# Tuning a nanobody against a CysQ family nucleotidase

The surface covered by this nanobody consisted of a charged helix with a hydrophobic patch, next to a strand offering backbone hydrogen bonds. It belonged to a 3'(2'),5'-bisphosphate nucleotidase CysQ family protein from Caulobacteraceae. All structures and outcomes here were computed, and none was measured experimentally.

Target sequence: PIRVRERPADAVALVSHSISDEDALRLAARNGCTQWQGMDSSLKFCLIAEGRFDAYPRTGPTSEWDTAAGQAVLEAAGGRVLAEDGRPLAYGKPGFLNGPFSAIGA

Starting nanobody: QVQLQESGGGLVQAGGSLRLSCAASGTDISIKLSGWYRQAPGKEREFVATIDSDGDTNYADSVKGRFTISRDNAKNTVYLQMNSLKPEDTAVYYCAVAESGGVGRAYWGQGTQVTVSS

Backbone model:
């Protein structure tokens, strides 16, 4: 069984491999993280669910089919996926498009 | 070990000015991204301004034209000149330094309070 980890003081956000330092700092600060690591793998939800990382903030557009399976896995492991307004990322939206979100473990 | 010490905060009337300083030790800010963030009670910590190793600056829309970030590499110090202050600028202001690498890292100061009264 997989489970998100207790959030360490030195929490790590997963971000785009090509992210600028400015954007990485902003996303890490928003998510209570002090570290970040570039990751372009589609498995970011699973890495958080396995307790290896703490947050995955996403600013670029995604479709609901890009996030649904990962969100289900992460939520089953005790995590959450939140829209920009702090509410859970919803499904069935017009065009099946997501806005920005943060996938978080504990 | 990296330490960031903010100073220059205080109480000021609307329309006034303050200059914040962030003295860094244990890191060379001339080759890193530095910046200022702020946090009002009950709100998220928000971006204010950054200055990168090339001297290029970025500002939040809410402060453009009023705030200026600068750096003195010889003193290893970052500044935020805040003019035309408004009550909505009231917050704790935090200095940040980003360190690049295989794993990026942010260092933060303890913060300095800025209070703008009408």
């Amino acid at each position: 069984p997989i489970r998100v980890r207790e959030r360490p003081a030195d929490a790590v956000a997963l971000v785009s491999h090509s992210i600028s330092d400015e954007d990485a700092l902003r996303l890490a600060a928003r998510n209570g993280c002090t570290q970040w690591q570039g990751m372009d793998s589609s498995l970011k939800f699973c890495l958080i669910a396995e307790g290896r990382f703490d947050a995955y903030p996403r600013t670029g557009p995604t479709s609901e089919w890009d996030t649904a399976a990962g969100q289900a896995v992460l939520e089953a492991a005790g995590g959450r996926v939140l829209a920009e307004d702090g509410r859970p990322l919803a499904y069935g939206k017009p065009g099946f498009l997501n806005g920005p979100f943060s996938a978080i473990g504990a | 070990q990296v330490q960031l010490q903010e100073s220059g905060g205080g109480l000021v009337q609307a329309g006034g000015s303050l200059r914040l300083s962030c003295a860094a030790s244990g890191t060379d800010i001339s080759i890193k991204l530095s910046g200022w963030y702020r946090q009002a009670p009950g709100k998220e910590r928000e971006f204010v301004a950054t200055i990168d190793s090339d001297g290029d600056t970025n500002y939040a829309d809410s402060v453009k034209g009023r705030f200026t970030i600068s750096r003195d590499n010889a003193k290893n110090t970052v500044y935020l000149q805040m003019n035309s202050l408004k009550p909505e600028d009231t917050a704790v202001y935090y200095c940040a330094v980003a360190e690049s690498g295989g794993v990026g890292r942010a260092y933060w100061g303890q913060g300095t309070q800025v209070t703008v009264s009408s």

Numbering is sequential along each chain rather than by an antibody scheme. Residues belong to the nanobody unless marked as the target's. The starting design was the first running best, and only mutations that improved on the running best were carried forward.

## 1. S100→R

S100 in CDR3 hydrogen-bonded to target D21. In binding, S100→R was flagged as probably indistinguishable from the running best. Arginine lay against target D21 and formed a salt bridge, apparently trading one polar contact for another of similar worth.

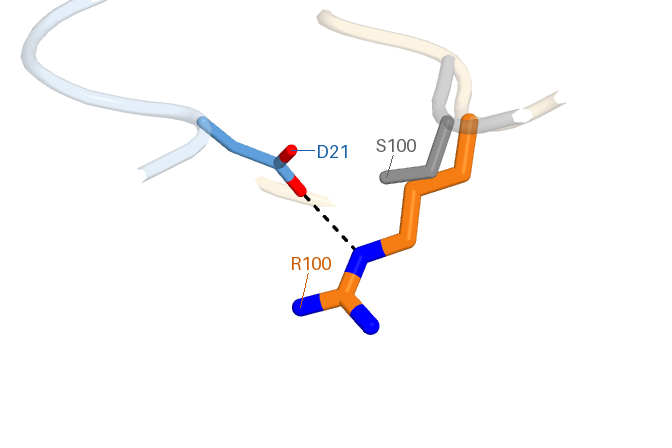
S100→R beside target D21, with the old side chain gray, the new one orange and target residues blue. Each close-up shows one of several predicted models, with close polar atoms joined by dashes; the description keeps to bonds found in a majority of the models.

## 2. G104→R

G104 in CDR3 shared a backbone hydrogen bond with target W36. The variant was predicted to bind less avidly than the running best. Arginine kept that bond and leaned on the tryptophan, but S100 lost its bond to target D21, while V103's packing and R105's hydrogen bond with target Q35 disappeared. The long side chain may have displaced the loop.

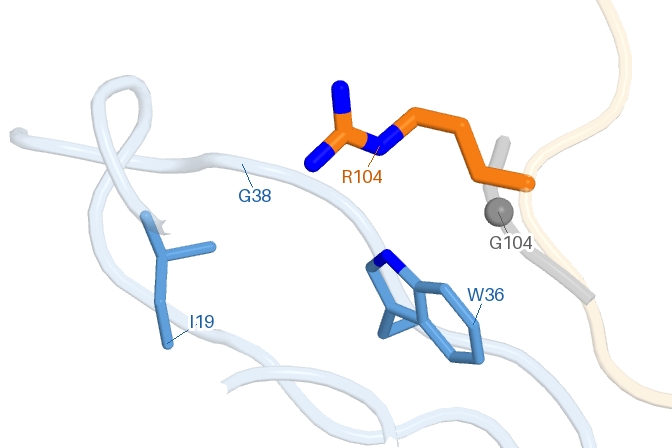
G104→R with target I19, W36 and G38.

## 3. S100→H

Histidine replaced S100, the hydrogen-bond partner of target D21. Its computed effect was to weaken binding. H100 kept the bond and added packing, while V103 moved from target Q35 to Q37. These contacts did not clearly explain the loss.

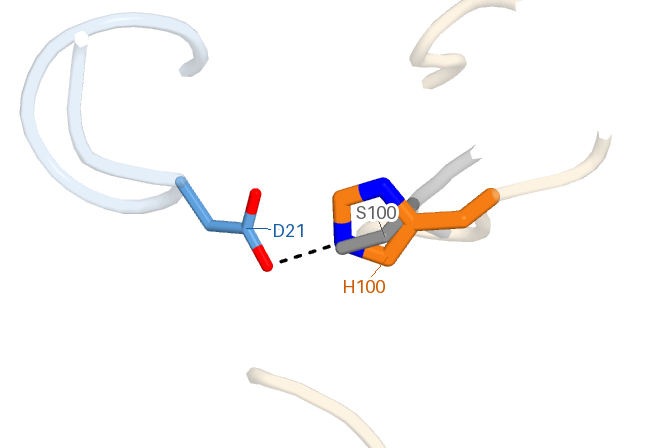
S100→H beside target D21.

## 4. T50→I + R105→V

T50 in CDR2 hydrogen-bonded to target E22. R105 in CDR3 formed a salt bridge with target D10 and bonded to and rested on target Q35. Predicted binding deteriorated sharply versus the running best. No reliable complex emerged. Neither hydrophobic replacement could supply the old polar contacts, a plausible cost at either site.

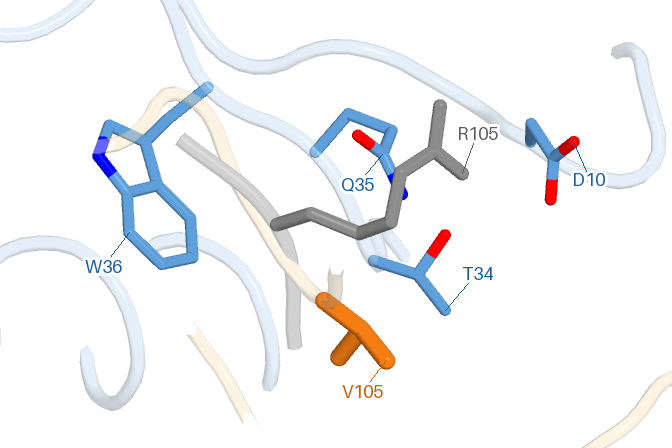
R105→V with target D10, T34, Q35 and W36.

## 5. N58→P

N58 in CDR2 touched and hydrogen-bonded to target E22. Were proline adopted, the target was expected to be held about equally tightly. P58 still touched the glutamate, but both its bond and that of T50 were gone, suggesting that these bonds contributed little net strength.

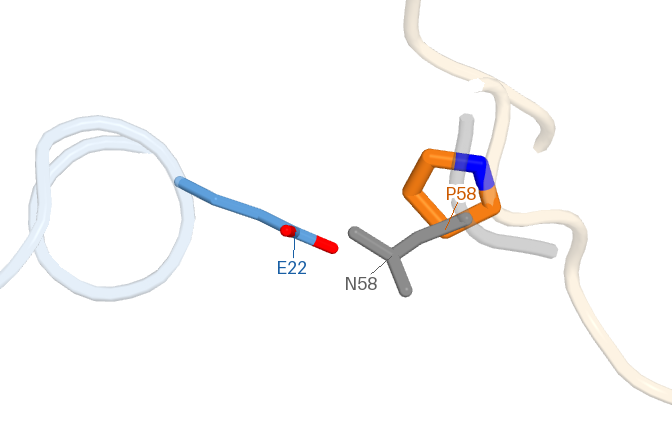
N58→P beside target E22.

## 6. L33→F + S34→V + N58→D + E99→T

In CDR1, L33 rested on target D21 and E22, while S34 had no lasting contact. N58 bonded to target E22, and E99 in CDR3 grazed target W36. Compared with the running best, this variant showed a large loss of predicted affinity. Its placement was uncertain. Crowding by phenylalanine or repulsion between D58 and the acidic helix could have contributed.

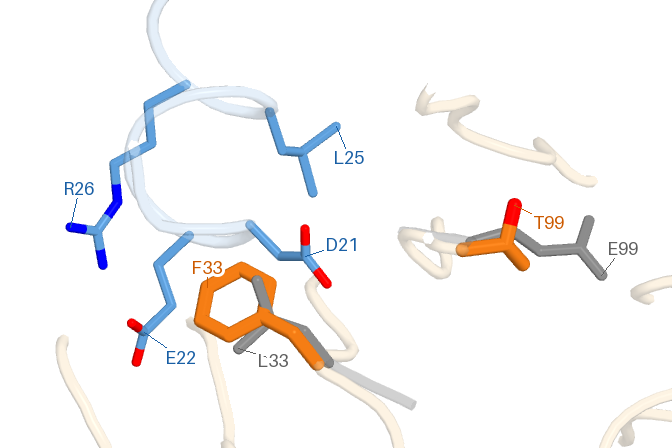
L33→F + E99→T with target D21, E22, L25 and R26.

## 7. G102→Y + G104→S

In CDR3, G102 only brushed target Q37, and G104 paired with the backbone of target W36. The prediction flagged this variant as probably tighter, and it became the running best. Y102 packed against target Q37, and S104 against target W36 with the backbone bond intact, although A96 eased away from target L25. Replacing the glycines may have added contact surface and steadied the loop, but neither mutation was tested alone.

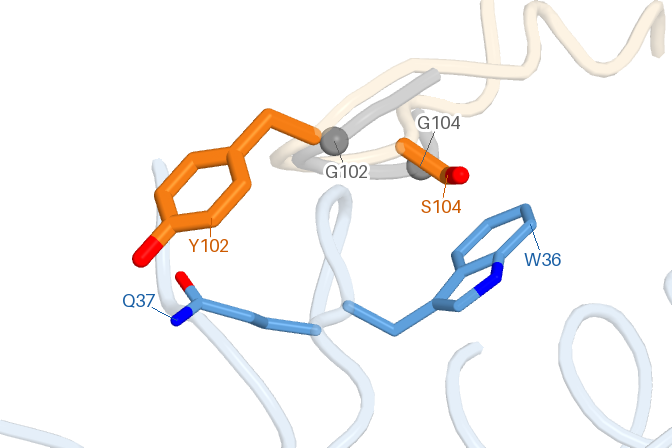
G102→Y + G104→S with target W36 and Q37.

## 8. T50→K + S104→F

T50 bonded to target E22, and the newly adopted S104 held target W36 through backbone pairing and packing. The variant was expected to bind far less avidly than the running best. It could not be placed reliably. Either larger side chain may have been hard to accommodate, even though lysine complemented the glutamate's charge.

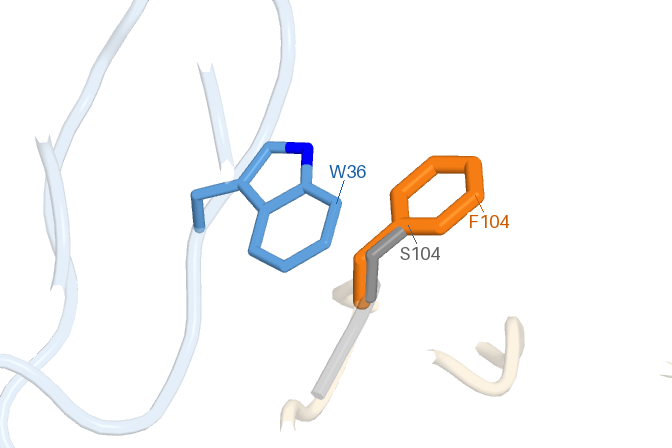
S104→F beside target W36.

## 9. N58→R + S104→I

N58 bonded to target E22, while S104 lay against target W36. What these mutations did to modelled binding was weaken it greatly. No dependable structure was available to show which was responsible. Again, offering a positive charge near target E22 was not sufficient.

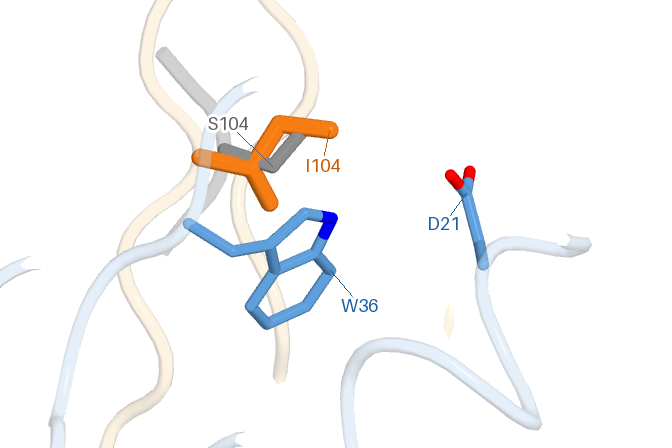
S104→I with target D21 and W36.

## 10. Y102→R + S104→D

Y102 rested on target Q37, and S104 on target W36. Computed binding deteriorated versus the running best. R102 found no stable partner, and D104 kept the serine's contacts but put a negative charge near target D21. The bonds from S100 to target D21 and from R105 to target Q35 vanished. Repulsion and lost packing were both plausible causes.

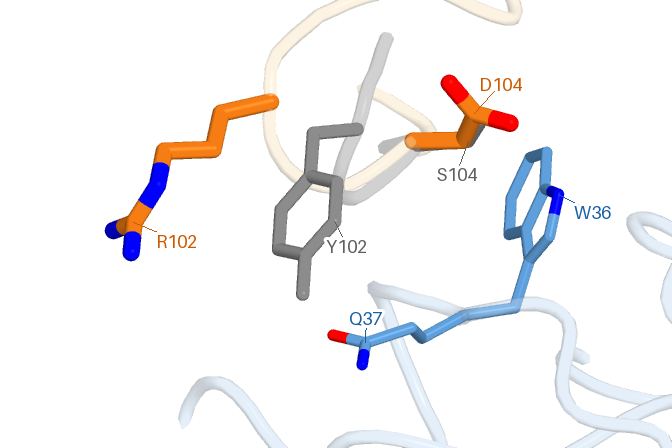
Y102→R + S104→D with target W36 and Q37.

## 11. T50→F + N58→L + S100→G + Y102→H

T50 and N58 bonded to target E22, S100 bonded to target D21, and Y102 touched target Q37. Were these mutations adopted, the target was predicted to be held much more weakly. No convincing arrangement was found. Stripping several hydrogen-bond donors from opposite the acidic helix while adding bulk may have been too costly.

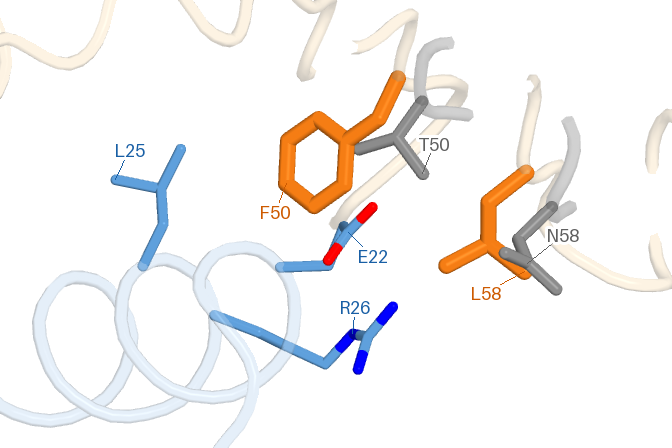
T50→F + N58→L with target E22, L25 and R26.

## 12. V103→I

V103 in CDR3 sat against target Q35. In comparison to the running best, the isoleucine variant showed essentially no change in predicted affinity. I103 made the same contact, so its extra carbon apparently added little.

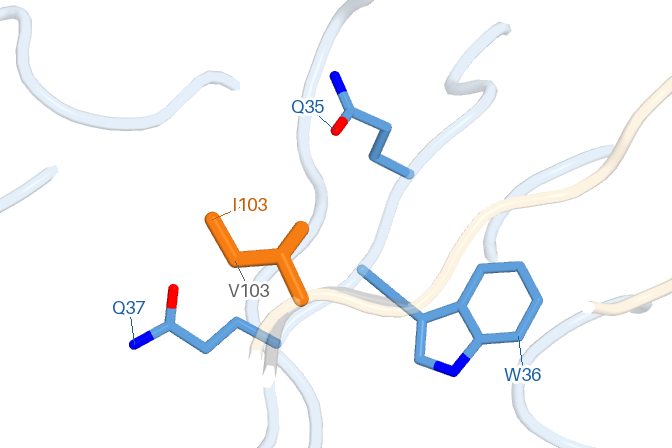
V103→I with target Q35, W36 and Q37.

## 13. R105→P

R105 engaged target D10 through its charge and target Q35 through hydrogen bonding and packing. The calculation flagged proline as probably far looser than the running best. The binding geometry was unresolved. Proline removed the arginine's polar group and probably also distorted the backbone between positions 104 and 106, both of which paired with the target's backbone.

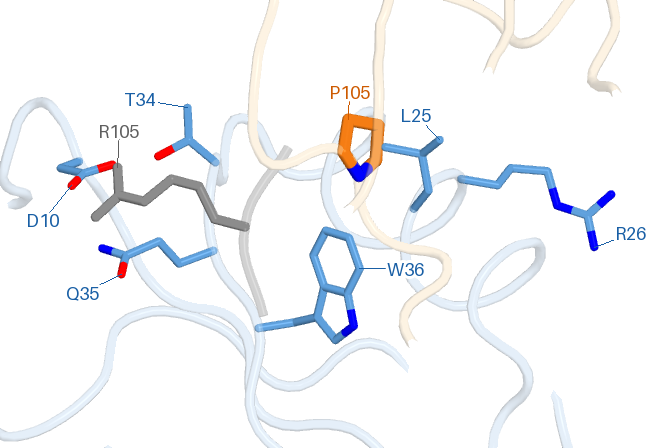
R105→P laid onto the earlier design's pose, with target D10, T34, Q35 and W36 among the residues drawn.

## 14. T50→H + A96→G + S104→Y + R105→Q

T50 bonded to target E22, and A96 in CDR3 skimmed target L25. S104 met target W36, and R105 met target D10 and Q35. The variant was predicted to bind less avidly than the running best.

H50 kept its bond and pressed on target E22, L25 and R26, G96 made no steady contact, and Y104 preserved the serine's contacts. Q105 bonded to target Q35 and the backbone of target T34, without the salt bridge. Framework Y37 lost its packing on target L25 and its bond to the backbone of target R26, and S100 lost its bond to target D21. The losses seemingly outweighed the new contacts.

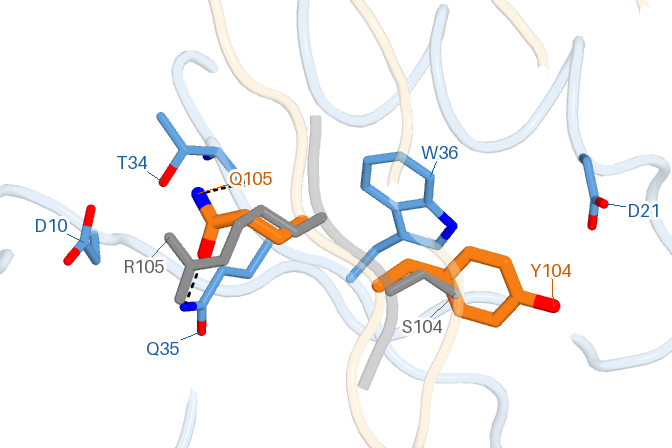
S104→Y + R105→Q with target D10, D21, T34, Q35 and W36.

## 15. A106→H

A106 in CDR3 paired with the backbone of target T34 and nestled against target W36. The computed effect of histidine was to weaken binding severely. No trustworthy complex resulted, probably because a ring could not fit where the methyl group had been.

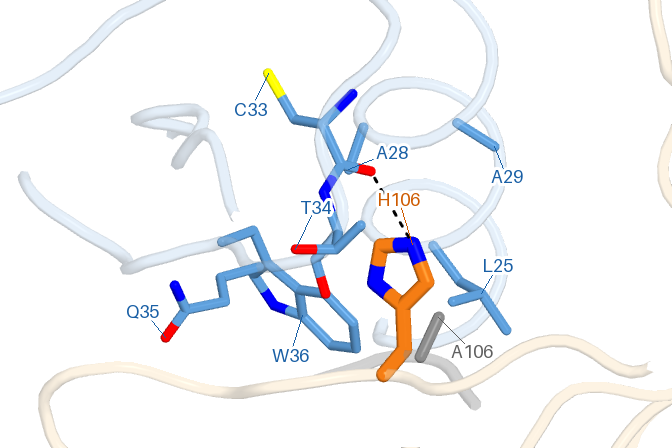
A106→H with target L25, A29, T34, W36 and neighbouring residues.

## 16. D28→T

D28 in CDR1 had no persistent contact with the target. With threonine, predicted binding improved, and the variant became the running best. T28 made no steady contact either, but Y102 gained a hydrogen bond to target Q37. The benefit was presumably indirect, perhaps through loop shape or reduced negative charge.

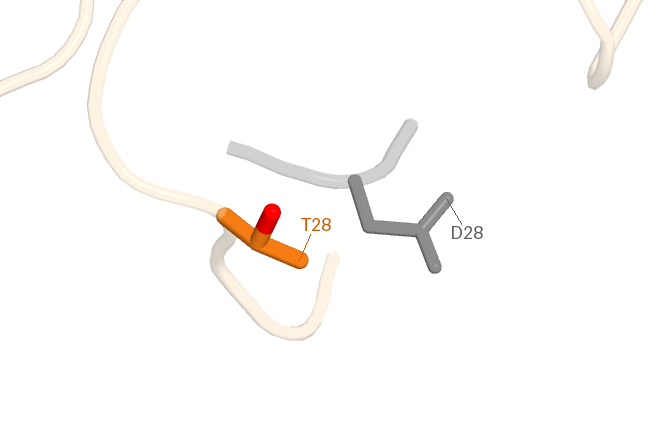
D28→T, with the old binder laid onto the new pose and no target residue close enough to draw.

## 17. D52→N + D56→N + V103→I + S104→V

D52 and D56 in CDR2 lacked stable target contacts. V103 by now touched target Q35 and Q37, and S104 held target W36. With these mutations, the target was expected to be held more tightly, and all were carried forward.

I103 and V104 kept their predecessors' contacts, and Y37 gained packing on target E22. Removing negative charges may have eased the approach to the acidic helix, and valine may have suited the strand pairing. No single mutation could be credited, although V103→I alone had earlier been neutral.

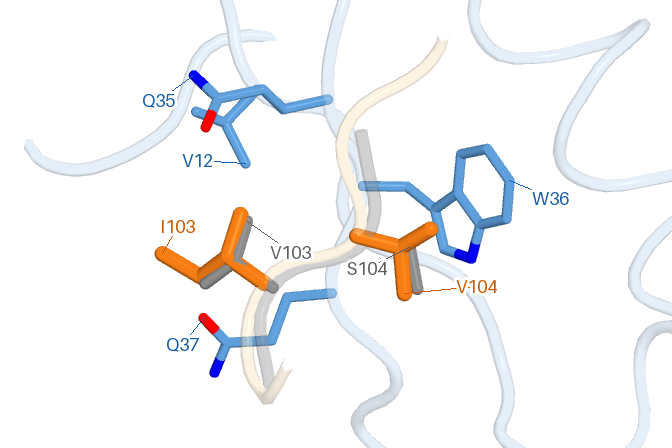
V103→I + S104→V with target V12, Q35, W36 and Q37.

## 18. A98→L + R105→Y

A98 in CDR3 touched target W36, and R105 lay along and bonded to target Q35. Compared with the running best, the variant showed a large loss of computed affinity. L98 reached target D21, L25 and W36, while Y105 bonded to target D10 and packed against it and target Q35. The bond to target Q35 was lost, as was packing of Y37 on target E22 and A96 on target L25. The added bulk may have pushed the nanobody away from the helix.

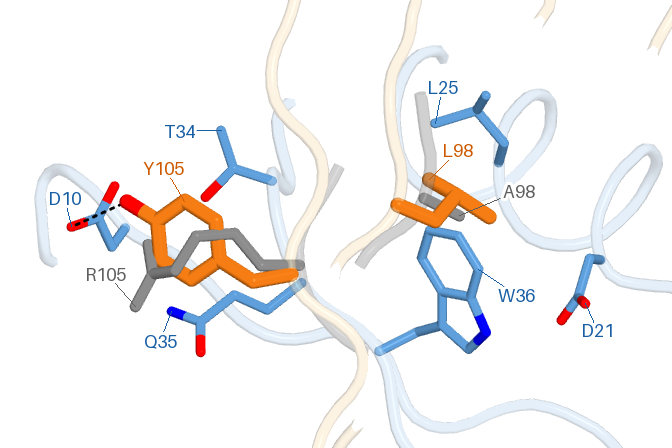
A98→L + R105→Y with target D10, D21, L25, T34, Q35 and W36.

## The final design and what this target wants

Variant 17 was the overall best and was predicted to bind far better than the start. It carried D28→T + D52→N + D56→N + G102→Y + V103→I + G104→V.

Final sequence: QVQLQESGGGLVQAGGSLRLSCAASGTTISIKLSGWYRQAPGKEREFVATINSDGNTNYADSVKGRFTISRDNAKNTVYLQMNSLKPEDTAVYYCAVAESGYIVRAYWGQGTQVTVSS

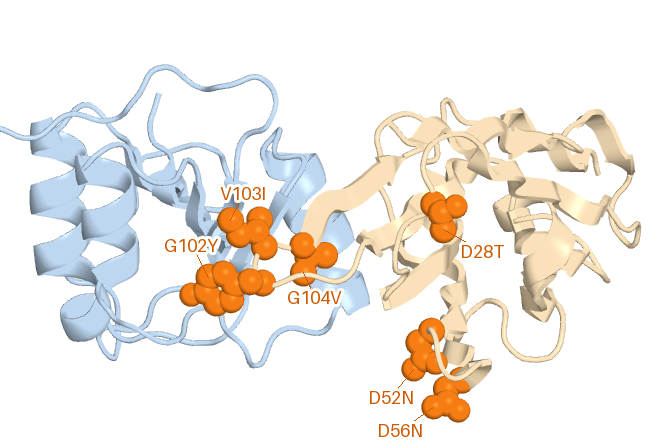
The final complex, with the target pale blue, the nanobody pale orange and side chains that differ from the start as orange spheres.

In the confidently modelled final complex, CDR3 ran along the target's strand. V104 and A106 paired with the backbones of target W36 and T34, A98 and V104 packed against target W36, and I103 and R105 covered target Q35. The predictions favored alanine at 106, arginine at 105, valine or isoleucine at 103, and compact, uncharged serine or valine at 104, although these last two were tested only in combinations. Tyrosine at 102 accompanied a gain but was not among the final contacts.

On the helix, Y37, A96 and W108 covered target L25, while L33, Y37, F47, T50 and N58 surrounded target E22. K32 and E44 formed salt bridges with target D21 and R30, respectively. The predictions favored keeping this mix of hydrophobic and polar groups while neutralizing aspartates outside the contact area.

They disfavored arginine at 104, proline at 105, and histidine at 100 or 106. Every variant that replaced T50 or R105 also lost predicted affinity, though only R105→P was isolated. Overall, the predictions favored modest additions that preserved the backbone pairing over large side chains that gained contacts at their neighbours' expense.